The site on this target, a DUF473 domain-containing protein from Methanotorris, poses a mixed chemical problem. Aspartates and exposed backbone groups sit right beside a proline, isoleucines and valines, so a binder has to cover greasy side chains without leaving their polar neighbours cut off from water and unpaired.

Target sequence: MRIIALAGISPHALSELIKNHIKTLNLKSADNLLALKSVDVGDFVFITSVVKDDIIPGTEGIIGRIRKISIIHQKTPPEVSEERECVVGKVQIEMIGFGTCVDIAEMEVLSPLILDVVMKSIY

The binder is a 115-residue nanobody, numbered sequentially rather than by an antibody scheme.

Starting sequence: QVQLQESGGGLVQAGGSLRLSCAASGSISSIASWTWYRQAPGKQREWVATMLDDGTTYYASSVEGRFTLSRDNAKNTVYLQMNSLKPEDTAVYYCNLYQDRKRYWGQGTQVTVSS

In silico complex, binder last:
């Protein structure tokens, strides 16, 4: 299956997703926020602790289904910082199973990382 | 640099078999991965099968049980044995090699399956 990757996800978040079969991820990286703009509720995603540039054929991860997406603009109090706004992507993921990356289908700069993935097991 | 050459395509009747070859020249890494894609006219390119560096193989559900990957390390060649061919398998088949964060493509070989 051709699937968008969420990369560099903390091992702790992955462990909780595996344990509970559902988890809301808070995504702040530019790469993951860009990925969220390319998916909808009901779509599958490949989730890994491996950072984007280190994903290769053979990389294993979680195949999840998106249940909810929201993009939240948070403002830093003006007195603390000149950075006045940051973006957080909240995505609720239902765990479907484990998968393996078999090729990098798209790896363009400033684009979502798109993988060809095979499902190894349903959990 | 690496150069890939596919061969073994042709015309075959439904139910028949073909063996595709992808021969690589140049510097091949021991951790390279080999992938076959196919593309039918007017369709997007479709992943078919992958062999990882350790010899592990994966297949698209549409070909699993009918297609088999193998490798001859002495010749730096991978093979795609295609059995029980269907008209839906008609496409140009492309070999792809992934190593050192680079993808290398062959020129493709035509497979045509008549009913």
């Amino acid at each position: 299956m051709r699937i968008i990757a969420l990369a560099g996800i903390s091992p702790h978040a992955l462990s909780e997703l595996i344990k509970n079969h559902i988890k809301t991820l808070n995504l702040k990286s530019a790469d993951n926020l860009l990925a969220l703009k390319s998916v909808d509720v009901g779509d599958f995603v490949f989730i890994t602790s491996v950072v984007k540039d280190d994903i290769i054929p053979g990389t294993e991860g979680i195949i999840g289904r998106i249940r909810k997406i929201s993009i939240i603009h948070q403002k830093t109090p003006p007195e603390v910082s000149e950075e006045r706004e940051c973006v957080v992507g909240k995505v609720q993921i239902e765990m479907i199973g484990f998968g393996t990356c078999v090729d990098i289908a798209e790896m363009e700069v400033l684009s979502p990382l798109i993988l060809d993935v095979v499902m190894k097991s349903i959990y | 640099q690496v150069q890939l050459q596919e061969s073994g395509g042709g015309l075959v009747q439904a139910g028949g078999s073909l063996r595709l070859s992808c021969a690589a020249s140049g510097s091949i890494s021991s951790i390279a991965s080999w992938t076959w894609y196919r593309q039918a006219p007017g369709k997007q390119r479709e992943w078919v099968a992958t062999m990882l560096d350790d010899g592990t193989t994966y297949y698209a559900s549409s070909v699993e049980g009918r297609f088999t990957l193998s490798r001859d390390n002495a010749k730096n060649t991978v093979y795609l044995q295609m059995n029980s061919l269907k008209p839906e398998d008609t496409a140009v088949y492309y070999c792809n090699l992934y190593q050192d964060r680079k993808r290398y493509w062959g020129q493709g070989t035509q497979v045509t399956v008549s009913s």

All structures and outcomes here are computed, so treat them as a prediction model's plausible guesses rather than measurements.

At the start, the binder's S33, L52 and Y98 gather around P57 in a target loop. Its W47, T50 and Y58 cover V102 on a target strand, while its Y37, R101 and R103 meet the target's aspartates. Each new design is made from the best one so far, which I call the working design, and compared with it.

## Design 1: T50D+Y98H

T50D+Y98H in the binder is predicted to weaken binding greatly, and no reliable pose emerges. T50 in CDR2 lies against the target's V102 and hydrogen-bonds to its backbone, while Y98 in CDR3 covers the target's I56, P57 and I104. Both mutations put more polar groups against hydrocarbon, so either could be responsible.

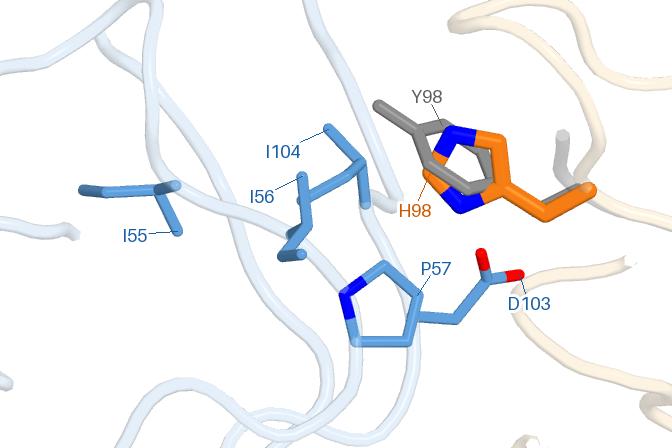
Y98H overlaid on the earlier pose near target I56, P57 and I104, with the old side chain gray, the new one orange and target residues blue. Throughout, dashed lines are the polar contacts of just the one model drawn; the discussion ignores those that don't recur across predictions.

## Design 2: R101L

R101L is a large predicted loss for binding. The CDR3 arginine rests against the target's D53, forming a salt bridge with it and a hydrogen bond to its backbone. A leucine side chain can supply neither polar interaction, which probably explains why the complex no longer models convincingly.

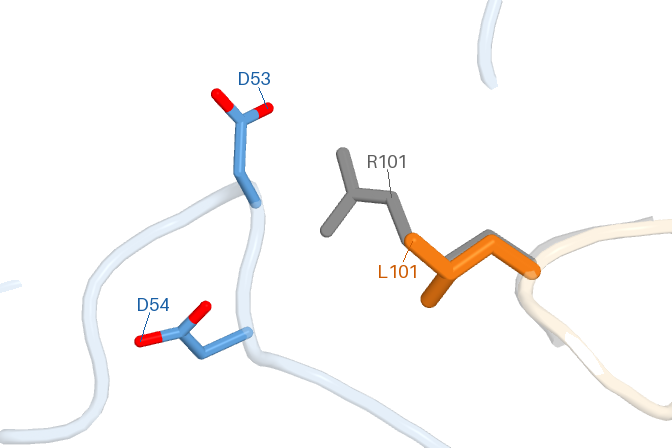
R101L overlaid on the earlier pose, beside target D53 and D54.

## Design 3: L52E+R103W

With L52E+R103W, the modelled interface is far worse than the working design's, and the binder's placement becomes uncertain. L52 in CDR2 covers the target's P57 and G58, an uninviting spot for a carboxylate. R103 in CDR3 pairs with the target's D103 and hydrogen-bonds to the I104 backbone, and tryptophan removes its charge. The two effects cannot be separated here.

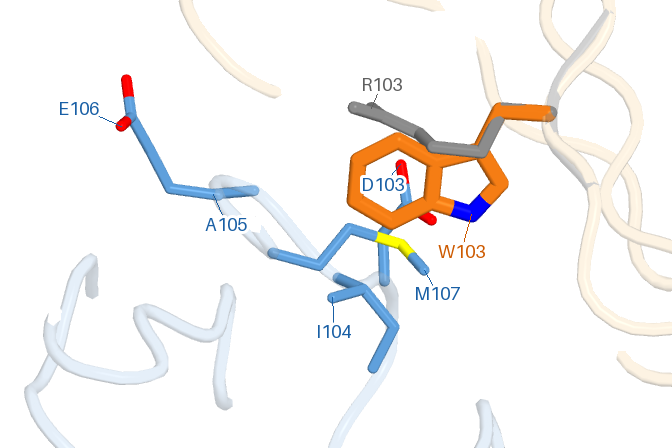
R103W overlaid on the earlier pose, along target D103 to M107.

## Design 4: Y98D

The CDR3 mutation Y98D sharply weakens predicted binding, leaving no trustworthy pose. A broad ring lying on the target's I56, P57 and I104 gives way to a short acid. That probably sacrifices hydrophobic cover and also brings negative charge close to the target's D103.

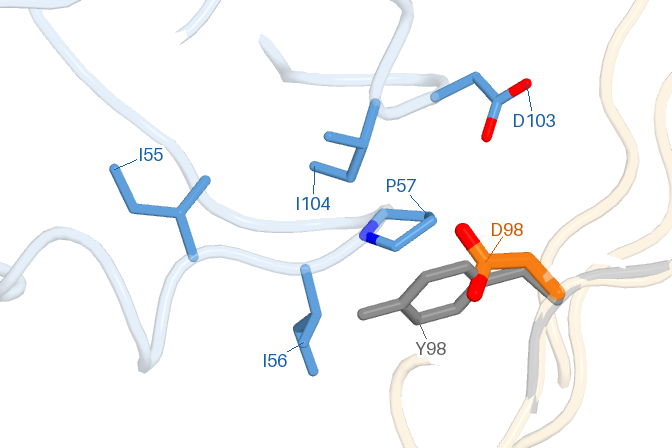
Y98D overlaid on the earlier pose, near target I56, P57, D103 and I104.

## Design 5: N96E

N96E is a heavy loss for predicted binding, with no settled pose. N96 in CDR3 only grazes the target's D103, so there is little direct contact to lose. The likelier problem is what glutamate adds: a longer, negative side chain next to an aspartate.

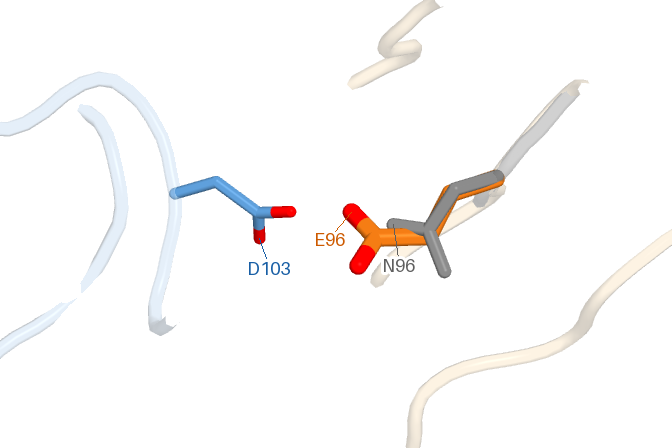
N96E overlaid on the earlier pose, beside target D103.

## Design 6: Y98F

Y98F gives a better predicted interface than the working design and is carried forward. Phenylalanine keeps the contacts with the target's I56, P57 and I104 and adds M107. Nearby, the binder's R101 gains a hydrogen bond to the target's I55 backbone, and its R103 now leans on M107. The tyrosine hydroxyl makes no evident hydrogen bond to the target, so removing it plausibly lets the ring settle better among nonpolar neighbours.

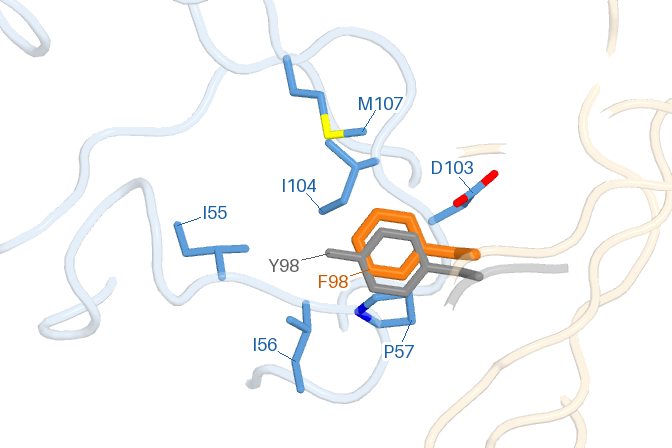
Y98F among target I55, I56, P57, D103, I104 and M107.

## Design 7: R103F

R103F in CDR3 is predicted to weaken binding severely, and the pose is no longer dependable. In the working design, this arginine forms a salt bridge with the target's D103, hydrogen-bonds to the backbone of I104 and A105, and lies along those two residues and M107. Phenylalanine offers only the nonpolar part of that job, which appears insufficient.

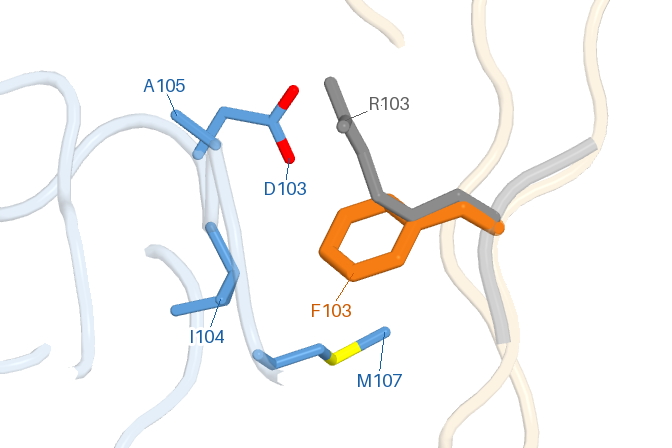
R103F overlaid on the earlier pose, with target D103, I104, A105 and M107.

## Design 8: L52Y

L52Y is a large computed loss for binding and yields no credible pose. Leucine fits against the target's P57 and G58, and because glycine has no side chain, that puts it close to the backbone. A larger, rigid ring may simply lack room.

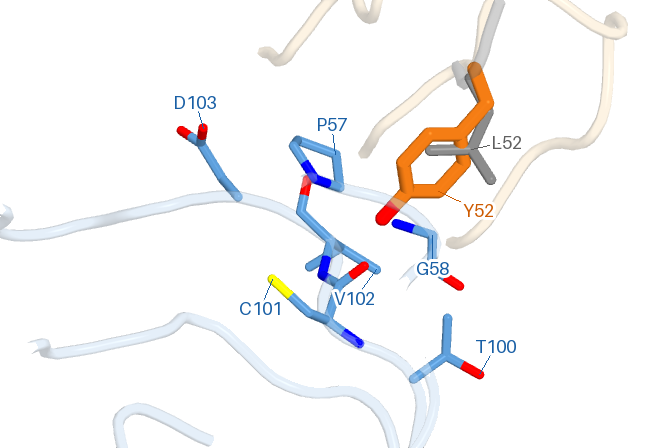
L52Y overlaid on the earlier pose, near target P57, G58 and T100 to D103.

## Design 9: T35A

For T35A, the predicted interface is about equal to the working design's, so the mutation is not kept. T35 in CDR1 brushes the target's V102 and D103, and alanine still brushes D103. The threonine's hydroxyl and methyl seem to contribute little.

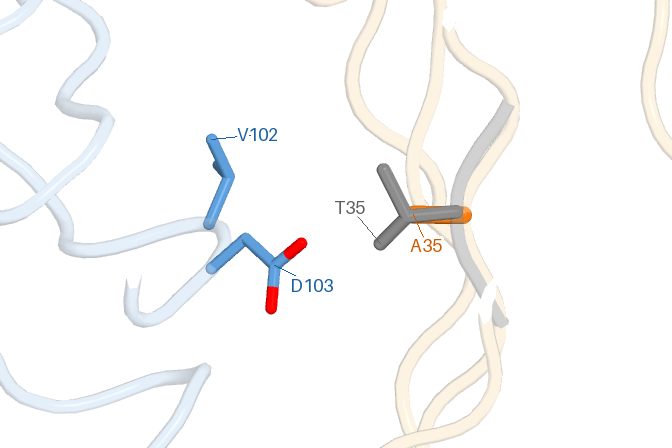
T35A beside target V102 and D103.

## Design 10: S33F+R103M

S33F+R103M in the binder greatly weakens predicted binding, and no clear pose is found. S33 in CDR1 touches the target's P57, where phenylalanine would add considerable bulk. Methionine at 103 resembles arginine's flexible stem but cannot replace its bonds to the target's D103 and nearby backbone. Either mutation could account for the result.

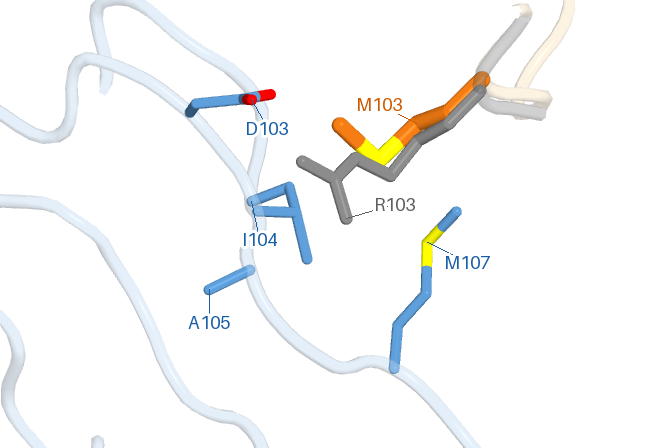
R103M overlaid on the earlier pose, with target D103, I104, A105 and M107.

## Design 11: S33N

S33N is a large predicted loss for binding, with the binder's position left in doubt. Serine sits against the target's P57, and asparagine brings a larger amide to a ring that cannot hydrogen-bond with it. Crowding is possible, though this one contact hardly explains so large an effect.

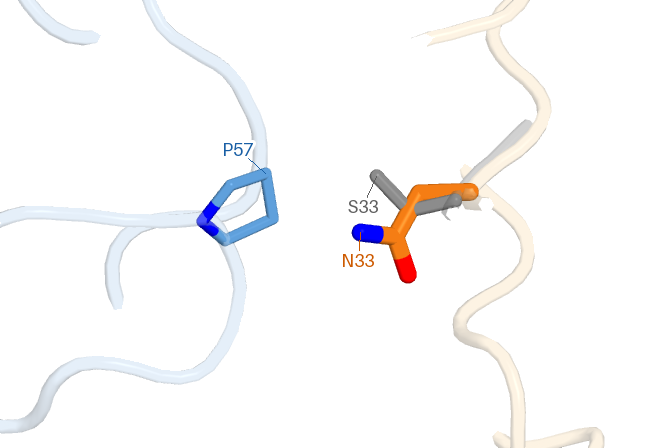
S33N next to target P57.

## Design 12: R103K

R103K improves on the working design's modelled interface and is adopted. Lysine keeps the salt bridge to the target's D103, the hydrogen bond to the I104 backbone and the contact with I104 and M107, while letting go of A105. Set beside R103F, this suggests that positive charge matters more here than bulk. The contacts do not show why lysine beats arginine.

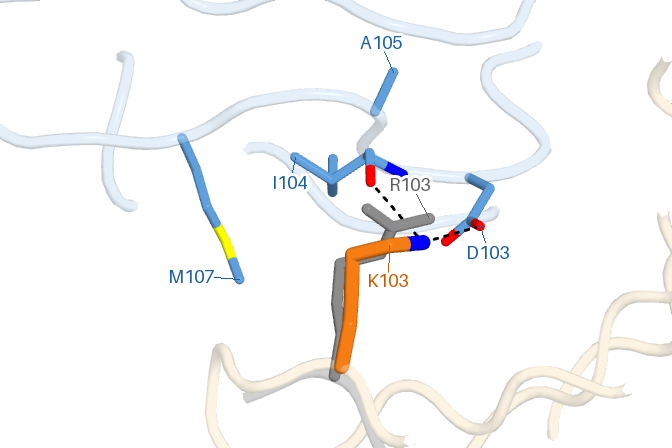
R103K with target D103, I104, A105 and M107.

## Design 13: D53P+N96T

D53P+N96T in the binder is predicted to strengthen binding, and both mutations join the working design. The binder's position 53, in CDR2, has no lasting target contact before or after. T96 grazes the target's D103 as asparagine does, and the binder's K103 loses its contact with M107.

None of this explains the gain. Proline might stiffen CDR2, losing an acid might help near an acidic site, or threonine might suit the local backbone, but neither mutation is tested alone.

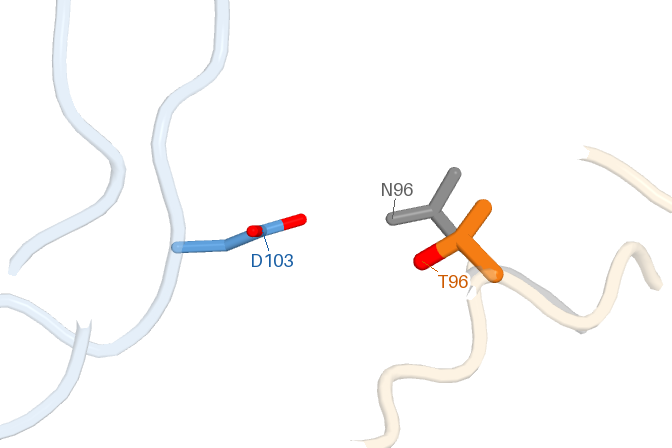
N96T beside target D103.

## Design 14: R101D

R101D is a major loss for predicted binding. Arginine lies against the target's D53 and hydrogen-bonds to the backbone of D53 and I55. Aspartate cannot donate those bonds and would face a like charge. The binder shifts, and D101 pairs with the target's K68 instead, but this new salt bridge does not rescue the design.

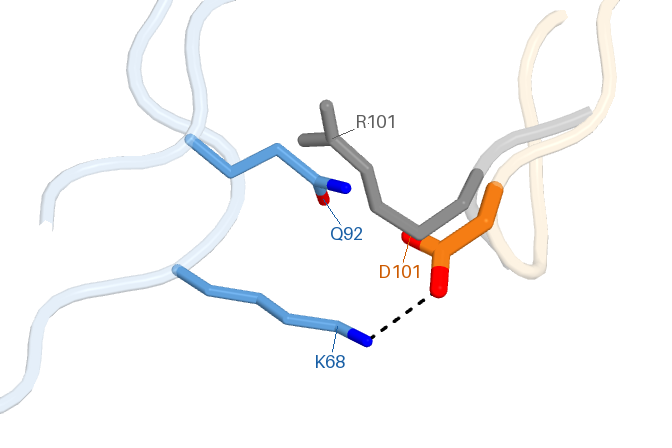
R101D near target K68 and Q92, with the old binder overlaid on the new pose.

## Design 15: T50R+Y58L

T50R+Y58L gives a far poorer computed interface than the working design, without a reliable pose. Arginine replaces the compact threonine bonded to the target's V102 backbone, and leucine replaces the CDR2 ring spanning the target's T100, V102 and V118. Crowding at the first position or lost cover at the second could each do the damage.

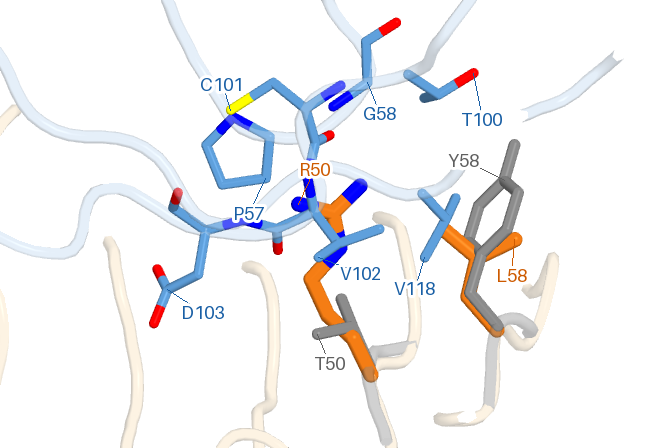
T50R+Y58L overlaid on the earlier pose, near target T100, V102 and V118.

## Design 16: F98L

F98L in CDR3 weakens predicted binding, though less drastically than most of the losses so far. Leucine still meets the target's P57 and I104 but no longer reaches I56 or M107. Hydrophobicity seems enough to hold the pose, while covering the whole patch apparently takes the breadth of a ring.

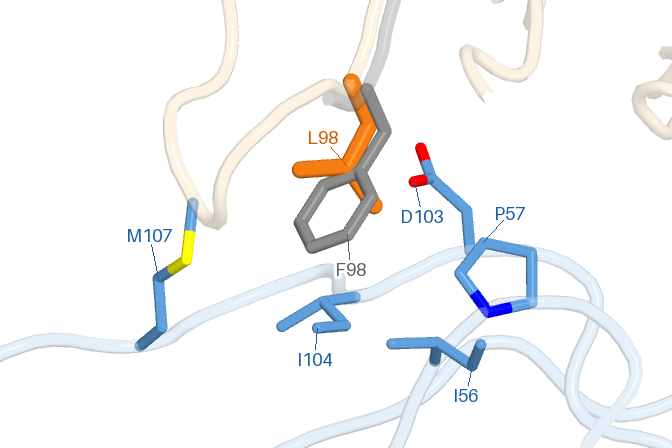
F98L among target I56, P57, I104 and M107.

## Design 17: L52M+K103M

L52M+K103M is a large modelled loss for binding, and the binder moves. Position 52 leaves the target's P57 and G58 for D116. Position 103 gives up the target's D103 and I104 and lands on M1, F44 and M119. Losing the charge fits the earlier results at 103, although L52M may contribute too.

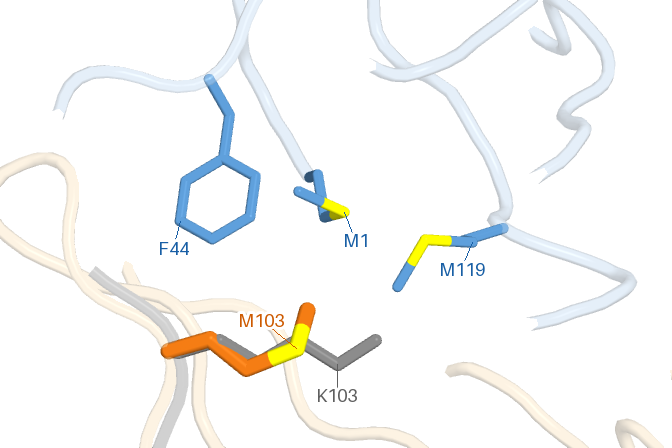
K103M near target M1, F44 and M119, with the old binder overlaid on the new pose.

## Design 18: S33N+K102R

With S33N+K102R, the predicted interface is worse than the working design's. N33 keeps serine's contact with the target's P57, and R102 in CDR3 skims the target's M107 just as lysine does, so the contacts offer no explanation. The loss is milder than with S33N alone, but the working design has changed since then, so K102R cannot be credited.

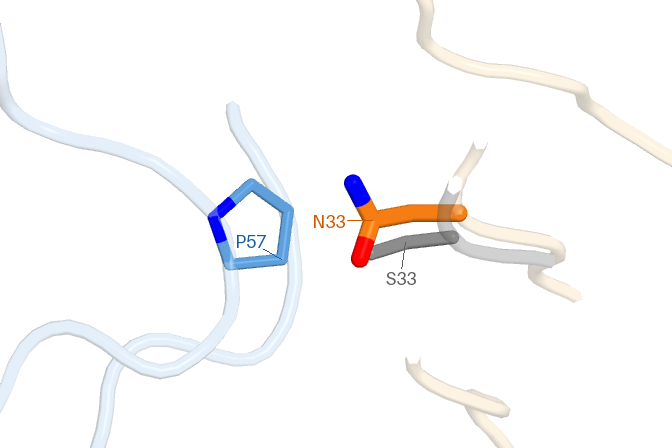
S33N against target P57.

## Design 19: T96R

T96R in CDR3 is predicted to weaken binding greatly. Where threonine only grazes the target's D103, arginine forms a salt bridge with it and hydrogen-bonds to the I104 backbone. The binder's K103 loses its own bridge to D103, picking up the target's A105 backbone and M107 instead. The two cations appear to compete for one carboxylate, so the new bridge merely displaces an existing one.

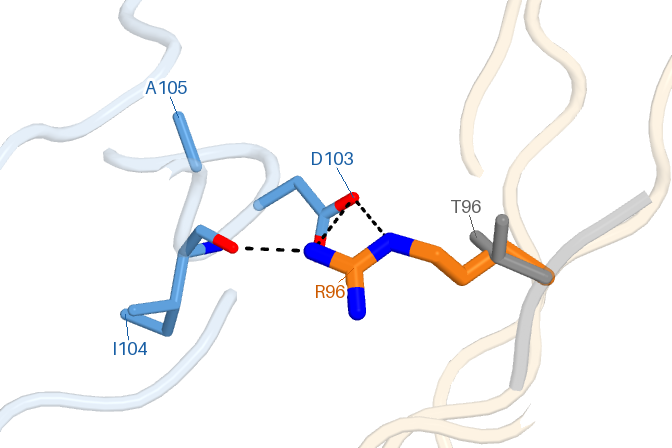
T96R with target D103, I104 and A105.

## What this target wants

The best design overall is design 13, which carries D53P+N96T+Y98F+R103K relative to the start. Its interface is confidently modelled, and its predicted binding is far better than the starting design's.

Final sequence: QVQLQESGGGLVQAGGSLRLSCAASGSISSIASWTWYRQAPGKQREWVATMLPDGTTYYASSVEGRFTLSRDNAKNTVYLQMNSLKPEDTAVYYCTLFQDRKKYWGQGTQVTVSS

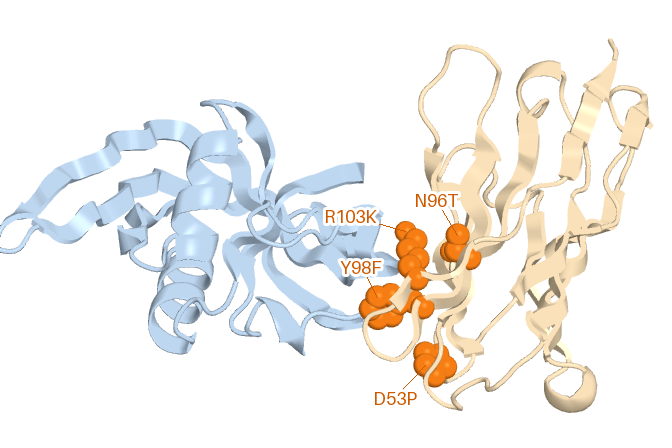
The final complex, with the target pale blue, the binder pale orange and the side chains that differ from the start shown as orange spheres.

The predictions favor a broad nonpolar ring at binder position 98, spanning the target's I56, P57, I104 and M107. Phenylalanine does best, ahead of tyrosine and leucine. They also favor a positive hydrogen-bond donor on each side of it: arginine at 101 for the target's D53 and I55 backbone, and lysine at 103 for the target's D103 and the I104 backbone.

Around the target's P57, the binder's small S33 and medium-sized L52 fare better than every design that replaces them. Its T50 and Y58 cover the target's V102 and are worth keeping, though they are only changed in combinations. The framework's Y37 hydrogen-bonds to the target's D103 and D116, and W47 lies on V102, D116 and V118, but neither is tested. Binder position 35 tolerates alanine, while 96 seems to suit a compact, neutral residue.

The predictions argue against acids at binder positions 96, 98 and 101, nonpolar replacements at 101 or 103, extra bulk near the target's P57, and a second cation competing for the target's D103.